# Mutations in a minibinder against an ECF sigma factor

The target is an RNA polymerase sigma-70 factor (ECF subfamily) from Sphingobacterium.

Target sequence: MPKLESLSDEELLLLVSNNQDGAFHMLYERYKAALLIYAIKRVGEDVGEDLVQDVFIRTWNNRYTIDYQNDFKAYLFTALRRRIIDYFAKETNVQGYLEDLKSYANEFAFEEADASIRTQSFSDSIFAVLHRYGPQYQAILKLRLQGYSNPEIAALLGLSEKTVRNQYSATLKIIRSNFSSFLLFLFF

Starting binder sequence: MSKLNEKQKKIASKVKEIIRYVYEQNGGKYVPQSLKEAAFFFLLVALDPDPDPEQLDEAYEIAFKVLSENMGEELAKKYIEELKELVNS

Modelled complex:
Amino acid sequence: MPKLESLSDEELLLLVSNNQDGAFHMLYERYKAALLIYAIKRVGEDVGEDLVQDVFIRTWNNRYTIDYQNDFKAYLFTALRRRIIDYFAKETNVQGYLEDLKSYANEFAFEEADASIRTQSFSDSIFAVLHRYGPQYQAILKLRLQGYSNPEIAALLGLSEKTVRNQYSATLKIIRSNFSSFLLFLFF
Amino acid sequence: MSKLNEKQKKIASKVKEIIRYVYEQNGGKYVPQSLKEAAFFFLLVALDPDPDPEQLDEAYEIAFKVLSENMGEELAKKYIEELKELVNS
């Protein structure tokens, strides 16, 4: 008589789609240690534990629609990388940095009729534009502004150095192409 | 509170000095939009902890063109050289 431990990921996932909590617990036990090691190396123990827990909660909640393409382990690591990228995209310790750039540029700003009504921060404007392109662009910019090198960012986000370099260059191009939006906030 | 280091502050302060010169040359009334755009792009590229040399060269070229239109090529070249010295220090 087969026990849950002997079932394949595919067999367990079928049971999970039928709301079998025990099968999901088996998948959790099978993969939690590998996911924790990966996360803790990148975001530390406390955040890493929270992100791994979030991955499994989301996996259970989406159990009827999961497309693992015959590799559930790869699905879990992809989901975890997305949580790590989202974590760094939400880090706010660089917003003061961008507002300092605004203040240095504003010394000789001219007033316009409606300038006193605007309250949105300059850094919020930059990240709002980048949001349309995804959290990975935001994460890379924030890490660069914190002083991380491209190899360090690649390690933190689970990307190749080439990917980080190309996406950072694209980030600067996106910001440059939206100059009028940023200049409104920079000088007003 | 500012997160800029001392080198970055010197670079930003030089950009402000250049913008102030143009503002005063315009009778203390305005700073051209093209200069604001050039200054913003230069600061974004140059204040990166590890600036990309090709992007930095592009930022210098844009800044030189805009500054030349506002102060003449001789003074523009002098300011660009001063910025390069600060970035490379």

All structures and effects on binding are computed rather than measured, each outcome reflecting how a structure prediction model judges the interface.

## Leucine in place of Asn70

Leucine in place of the binder's Asn70, in helix 3, is predicted to improve binding greatly. The starting design cannot be placed reliably on the target, whereas this variant can. Leu70 makes no consistent contact with the target, so any benefit is presumably indirect, perhaps through a steadier helix. The variant becomes the baseline.

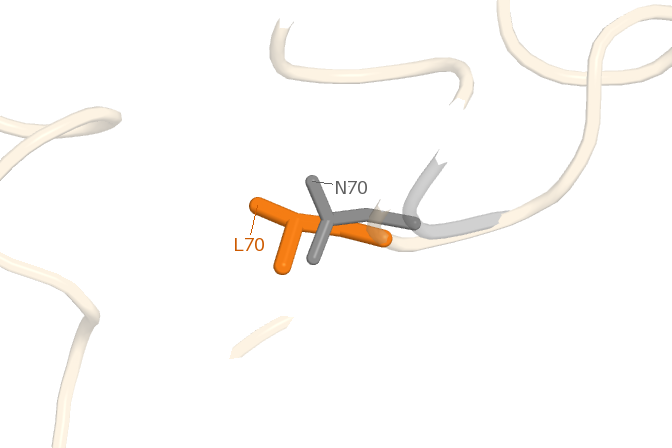
Leucine in place of Asn70, with the old side chain gray and the new one orange; target residues, blue in other close-ups, are too distant to draw. Each close-up shows one of several predicted models, with close polar atoms joined by dashes; the discussion ignores those that don't recur across predictions.

## Lysine in place of Ser2, phenylalanine in place of Val31

With lysine in place of Ser2 and phenylalanine in place of Val31, both in loops, the variant is a poorer predicted binder. Position 2 loses its faint contact with target Asp100. Phe31 extends valine's packing on target Phe108 to Asn106 and Ala109, but binder Lys36 loses its hydrogen bond to Asn106, and binder Gln33 leaves target Phe187. The ring may disturb its neighbours, though neither mutation is tested alone.

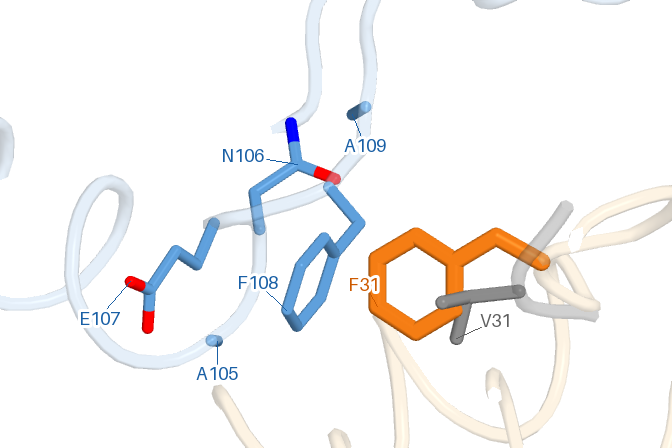
Phenylalanine in place of Val31, overlaid in the variant's pose, near target Asn106, Phe108 and Ala109.

## Asparagine in place of Gln55

Asparagine in place of Gln55, in helix 3, is predicted to impair binding. Glutamine rests against target Leu172 and Lys173; the shorter amide keeps Leu172 but trades Lys173 for a hydrogen bond to Ser169. Binder Gln33 also loses target Phe187. The new bond apparently does not repay the lost packing.

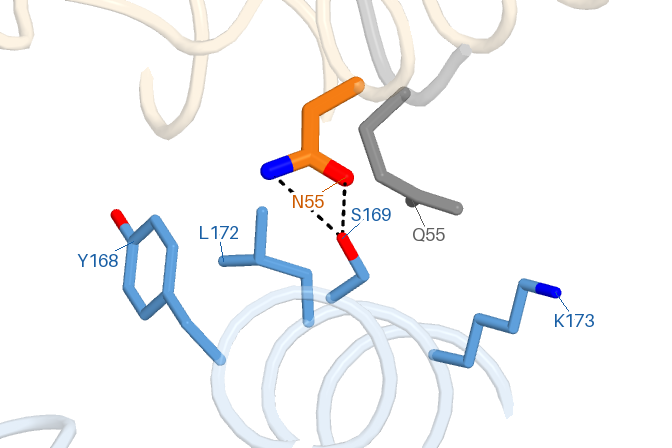
Asparagine in place of Gln55, beside target Ser169, Leu172 and Lys173.

## Glutamine in place of Ser2, tyrosine in place of Lys16

Glutamine in place of Ser2, together with tyrosine in place of Lys16, is predicted to be very harmful. In the baseline, Lys16 of helix 1 lies against target Tyr104 and forms a salt bridge with Glu107. Tyrosine removes the charge and adds bulk, but the variant's placement is too uncertain to reveal a cause.

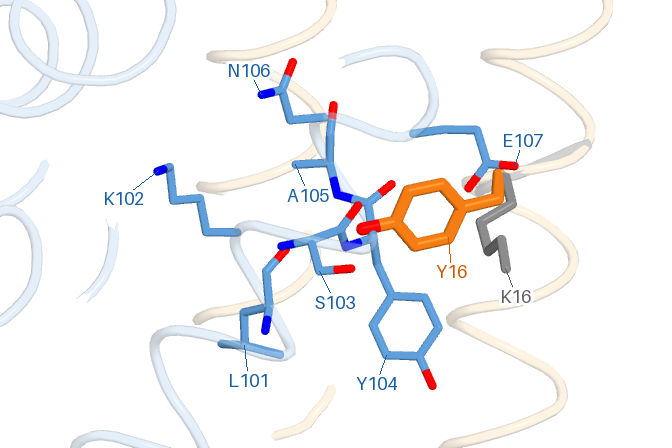
Tyrosine in place of Lys16, overlaid on the baseline pose, near target Tyr104 and Glu107.

## Isoleucine in place of Leu47

Isoleucine in place of Leu47, in helix 2, gives a much poorer predicted binder. Leucine only grazes target Tyr97 and Leu101. Isoleucine settles against Leu101, but binder Leu44 loses that same partner, and binder Gln33 and Lys36 lose target Phe187. Branching nearer the backbone may alter how the helix sits.

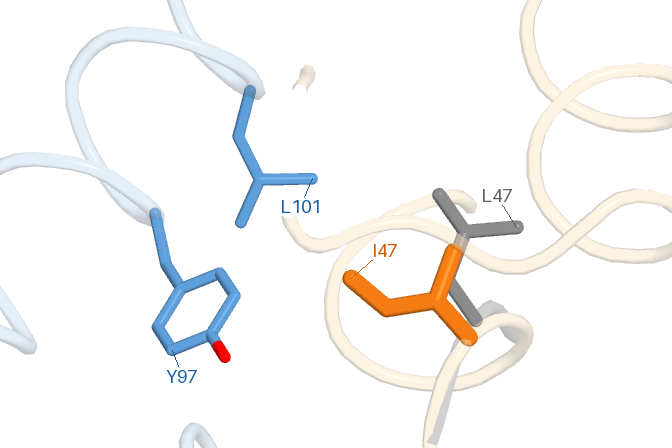
Isoleucine in place of Leu47, with target Tyr97 and Leu101.

## Leucine in place of Ala12

Leucine in place of Ala12, in helix 1, is predicted to impair binding severely. Alanine's methyl group sits against target Tyr104, and with leucine no dependable complex emerges. There is probably too little room beside the ring.

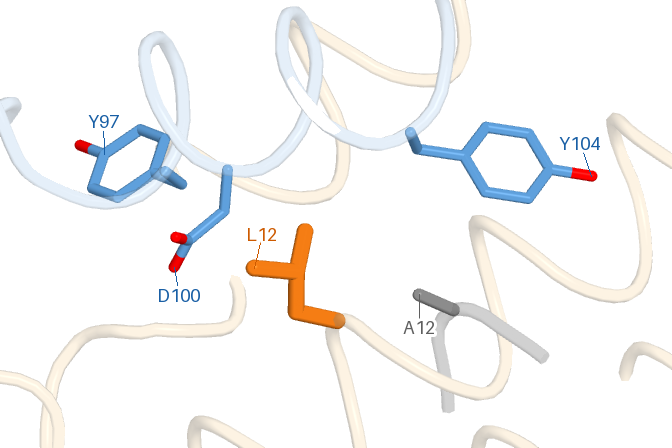
Leucine in place of Ala12, near target Tyr97, Asp100 and Tyr104.

## Tyrosine in place of Met1, lysine in place of Glu54

Combining tyrosine in place of Met1 with lysine in place of Glu54 yields a far poorer predicted binder, with no reliable placement. In the baseline, Met1 merely brushes target Tyr97, while Glu54, in helix 3, forms a salt bridge with target Lys173. Charge repulsion is a plausible cause, though the tyrosine may contribute.

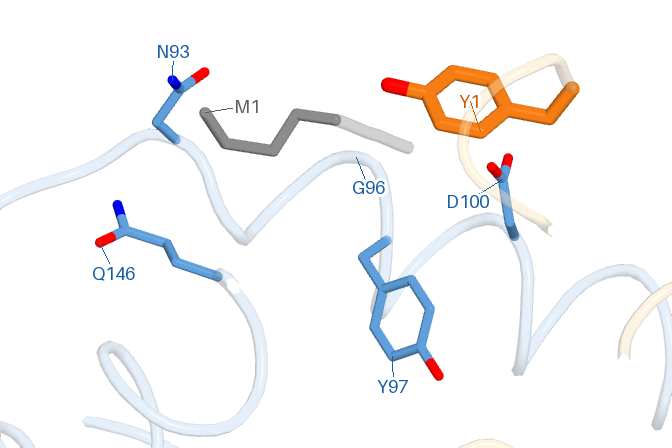
Tyrosine in place of Met1, overlaid on the baseline pose, near target Tyr97, Asp100 and Gln146.

## Tryptophan in place of Lys16, leucine in place of Asp52

Tryptophan in place of Lys16 and leucine in place of Asp52 are together predicted to be very harmful. A bulky ring replaces the lysine that meets target Tyr104 and Glu107, and a loop loses an acid that lightly touches target Ser169. The resulting complex is uncertain, and either mutation could be responsible.

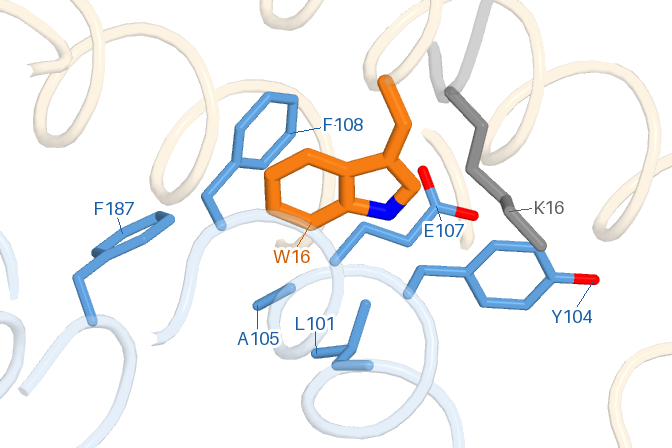
Tryptophan in place of Lys16, with target Tyr104, Glu107 and Phe108.

## Methionine in place of Leu4, arginine in place of Phe40

Methionine in place of Leu4, paired with arginine in place of Phe40, is predicted to impair binding greatly. Loop residue Leu4 normally touches target Tyr104, while Phe40, in helix 2, nestles among target Leu101, Lys102, Phe122, Ile126 and Phe179. The variant docks unconvincingly, possibly because this largely hydrophobic pocket accommodates a charge poorly.

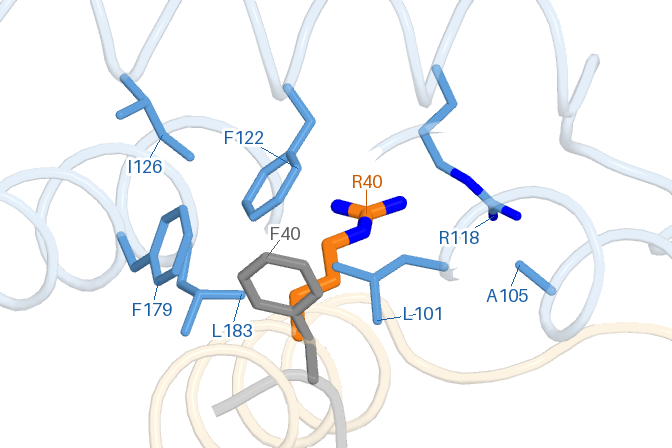
Arginine in place of Phe40, among target Leu101, Phe122, Ile126 and Phe179.

## Arginine in place of Glu54

Arginine in place of Glu54 makes a much poorer predicted binder. The salt bridge to target Lys173 disappears, and arginine finds no stable partner. Binder Pro49 gains target Gly147, but contacts with target Asn106, Phe108 and Phe187 are lost. As with lysine here, a positive charge seems ill suited to this basic patch.

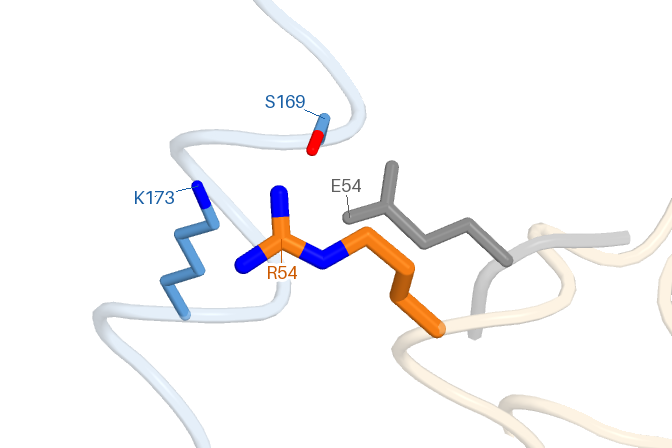
Arginine in place of Glu54, with target Ser169 and Lys173.

## Arginine in place of Ser2

Arginine in place of Ser2 is predicted to be helpful. Where serine scarcely reaches target Asp100, arginine hydrogen-bonds to target Tyr97 and lies against both Tyr97 and Gln146. Lysine found no such partners in its double mutant, suggesting that the guanidinium group offers more than charge. Binder Lys16 loses its salt bridge to target Glu107, which therefore appears dispensable. This variant becomes the baseline.

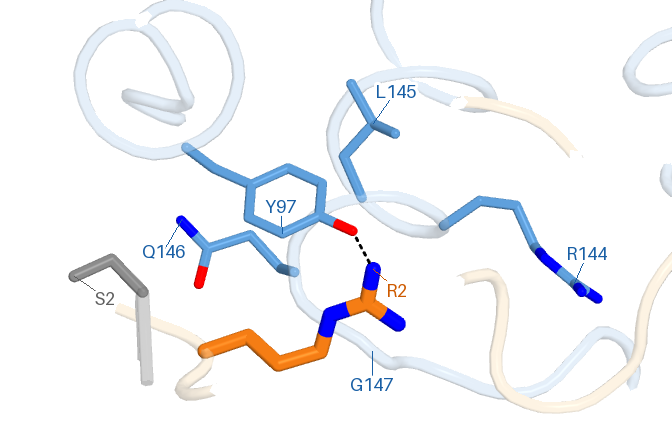
Arginine in place of Ser2, overlaid in the variant's pose, beside target Tyr97 and Gln146.

## Valine in place of Lys36, leucine in place of Phe40

Valine in place of Lys36 and leucine in place of Phe40, both in helix 2, are jointly predicted to impair binding sharply. Valine loses the hydrogen bond to target Asn106 and only skims Phe108 and Arg118. Leucine keeps target Phe122 but gives up Leu101, Lys102 and Phe179. The binder shifts, its Tyr23 moving from target Phe108 to Phe110. The smaller side chains probably anchor the helix less well.

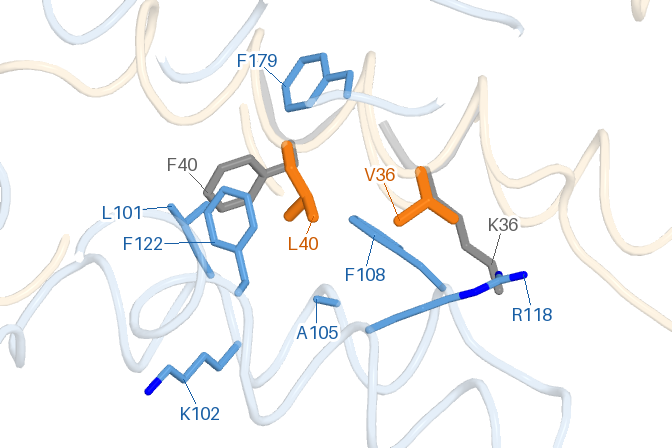
Valine in place of Lys36 and leucine in place of Phe40, near target Leu101, Phe108, Phe122 and Phe179.

## Phenylalanine in place of Leu44

With phenylalanine in place of Leu44, in helix 2, the variant is a far poorer predicted binder. Leucine fits among target Leu101, Leu172 and Ile175, whereas the aromatic variant has no trustworthy placement. Both side chains are hydrophobic, so size or shape is the likely obstacle.

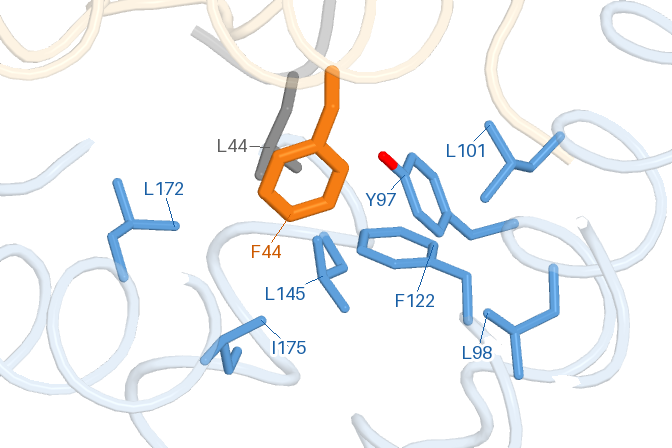
Phenylalanine in place of Leu44, among target Leu101, Leu172 and Ile175.

## Tyrosine in place of Phe41

Tyrosine in place of Phe41, also in helix 2, is predicted to be harmless, with no clear gain. The ring keeps target Arg176 and adds Leu172 and Phe179, while binder Lys16 gains packing against target Glu107. The hydroxyl seems tolerated, but the mutation is not carried forward.

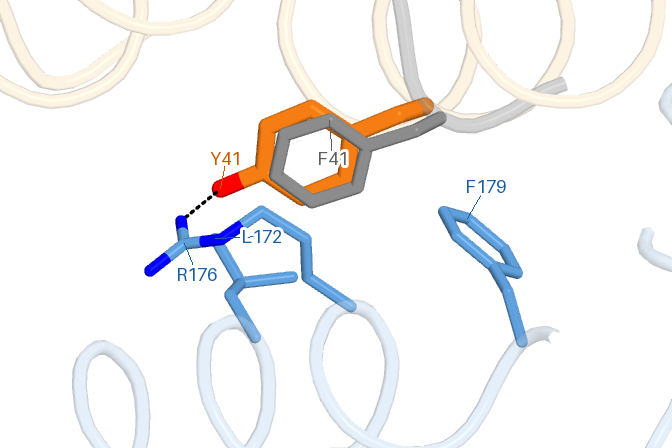
Tyrosine in place of Phe41, beside target Leu172, Arg176 and Phe179.

## Serine in place of Asp48, lysine in place of Pro49

Serine in place of Asp48 and lysine in place of Pro49, neighbours in a loop, together give a better predicted binder. Aspartate's salt bridge to target Arg144 and hydrogen bond to Tyr168 give way to a serine hydrogen bond with Arg144. Proline has no lasting partner, but Lys49 makes a backbone hydrogen bond to target Arg144, lies along Gly147 and Ser149, and pairs with Glu152.

Binder Asp52 and Glu54 also gain salt bridges to target Arg165, although some contacts lapse, including the bridge from binder Arg20 to target Glu107. Removing proline may free the loop to form this polar network, but the credit belongs to the pair, and both are kept.

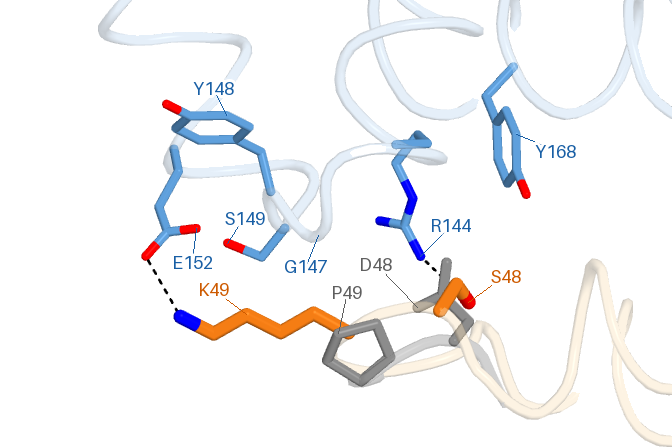
Serine in place of Asp48 and lysine in place of Pro49, with target Arg144, Gly147, Ser149 and Glu152.

## What the predictions favor

The best design carries Arg2, Ser48, Lys49 and Leu70, and is a far better predicted binder than the start, with a confidently modelled interface.

Final binder sequence: MRKLNEKQKKIASKVKEIIRYVYEQNGGKYVPQSLKEAAFFFLLVALSKDPDPEQLDEAYEIAFKVLSELMGEELAKKYIEELKELVNS

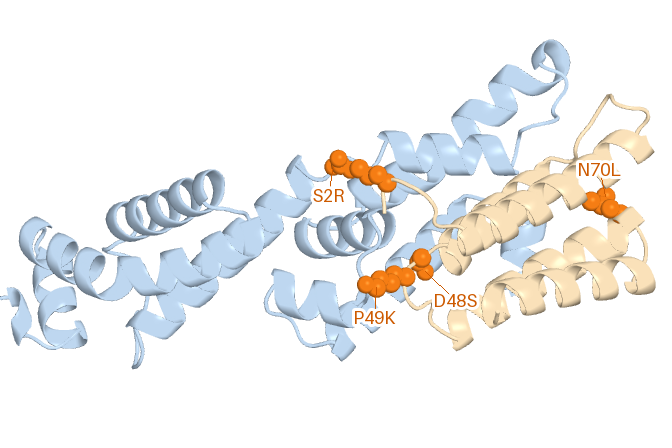
The final complex, with the target pale blue, the binder pale orange and the mutated side chains as orange spheres.

The predictions favor a closely fitted hydrophobic centre on binder helix 2: phenylalanine at 40 against target Leu101, Phe122, Ile126 and Phe179, and leucine at 44 against Leu101, Leu145, Leu172 and Ile175. Binder position 41 accepts phenylalanine or tyrosine, while Lys36 reaches target Asn106 and Asp114. Alongside, the binder's small Ala12 and flexible Lys16 meet target Tyr104, and its Ile19, Tyr23 and Val31 gather around target Phe108.

At the edges, the predictions favor long polar side chains and complementary charges: binder Arg2 by target Gln146, Gln55 by target Leu172, Lys49 (with Ser48) by target Glu152, and acids at 52, 54 and 58 facing target Arg165 and Arg176. Leucine at 70 is favored despite making no steady target contact.

They disfavor extra bulk at binder positions 12 and 44, isoleucine at 47, a positive charge at 54 and a shorter amide at 55. Aromatic rings at 16 or 31, and replacements for Lys36 or Phe40, also look unfavorable, though that evidence comes only from paired mutations.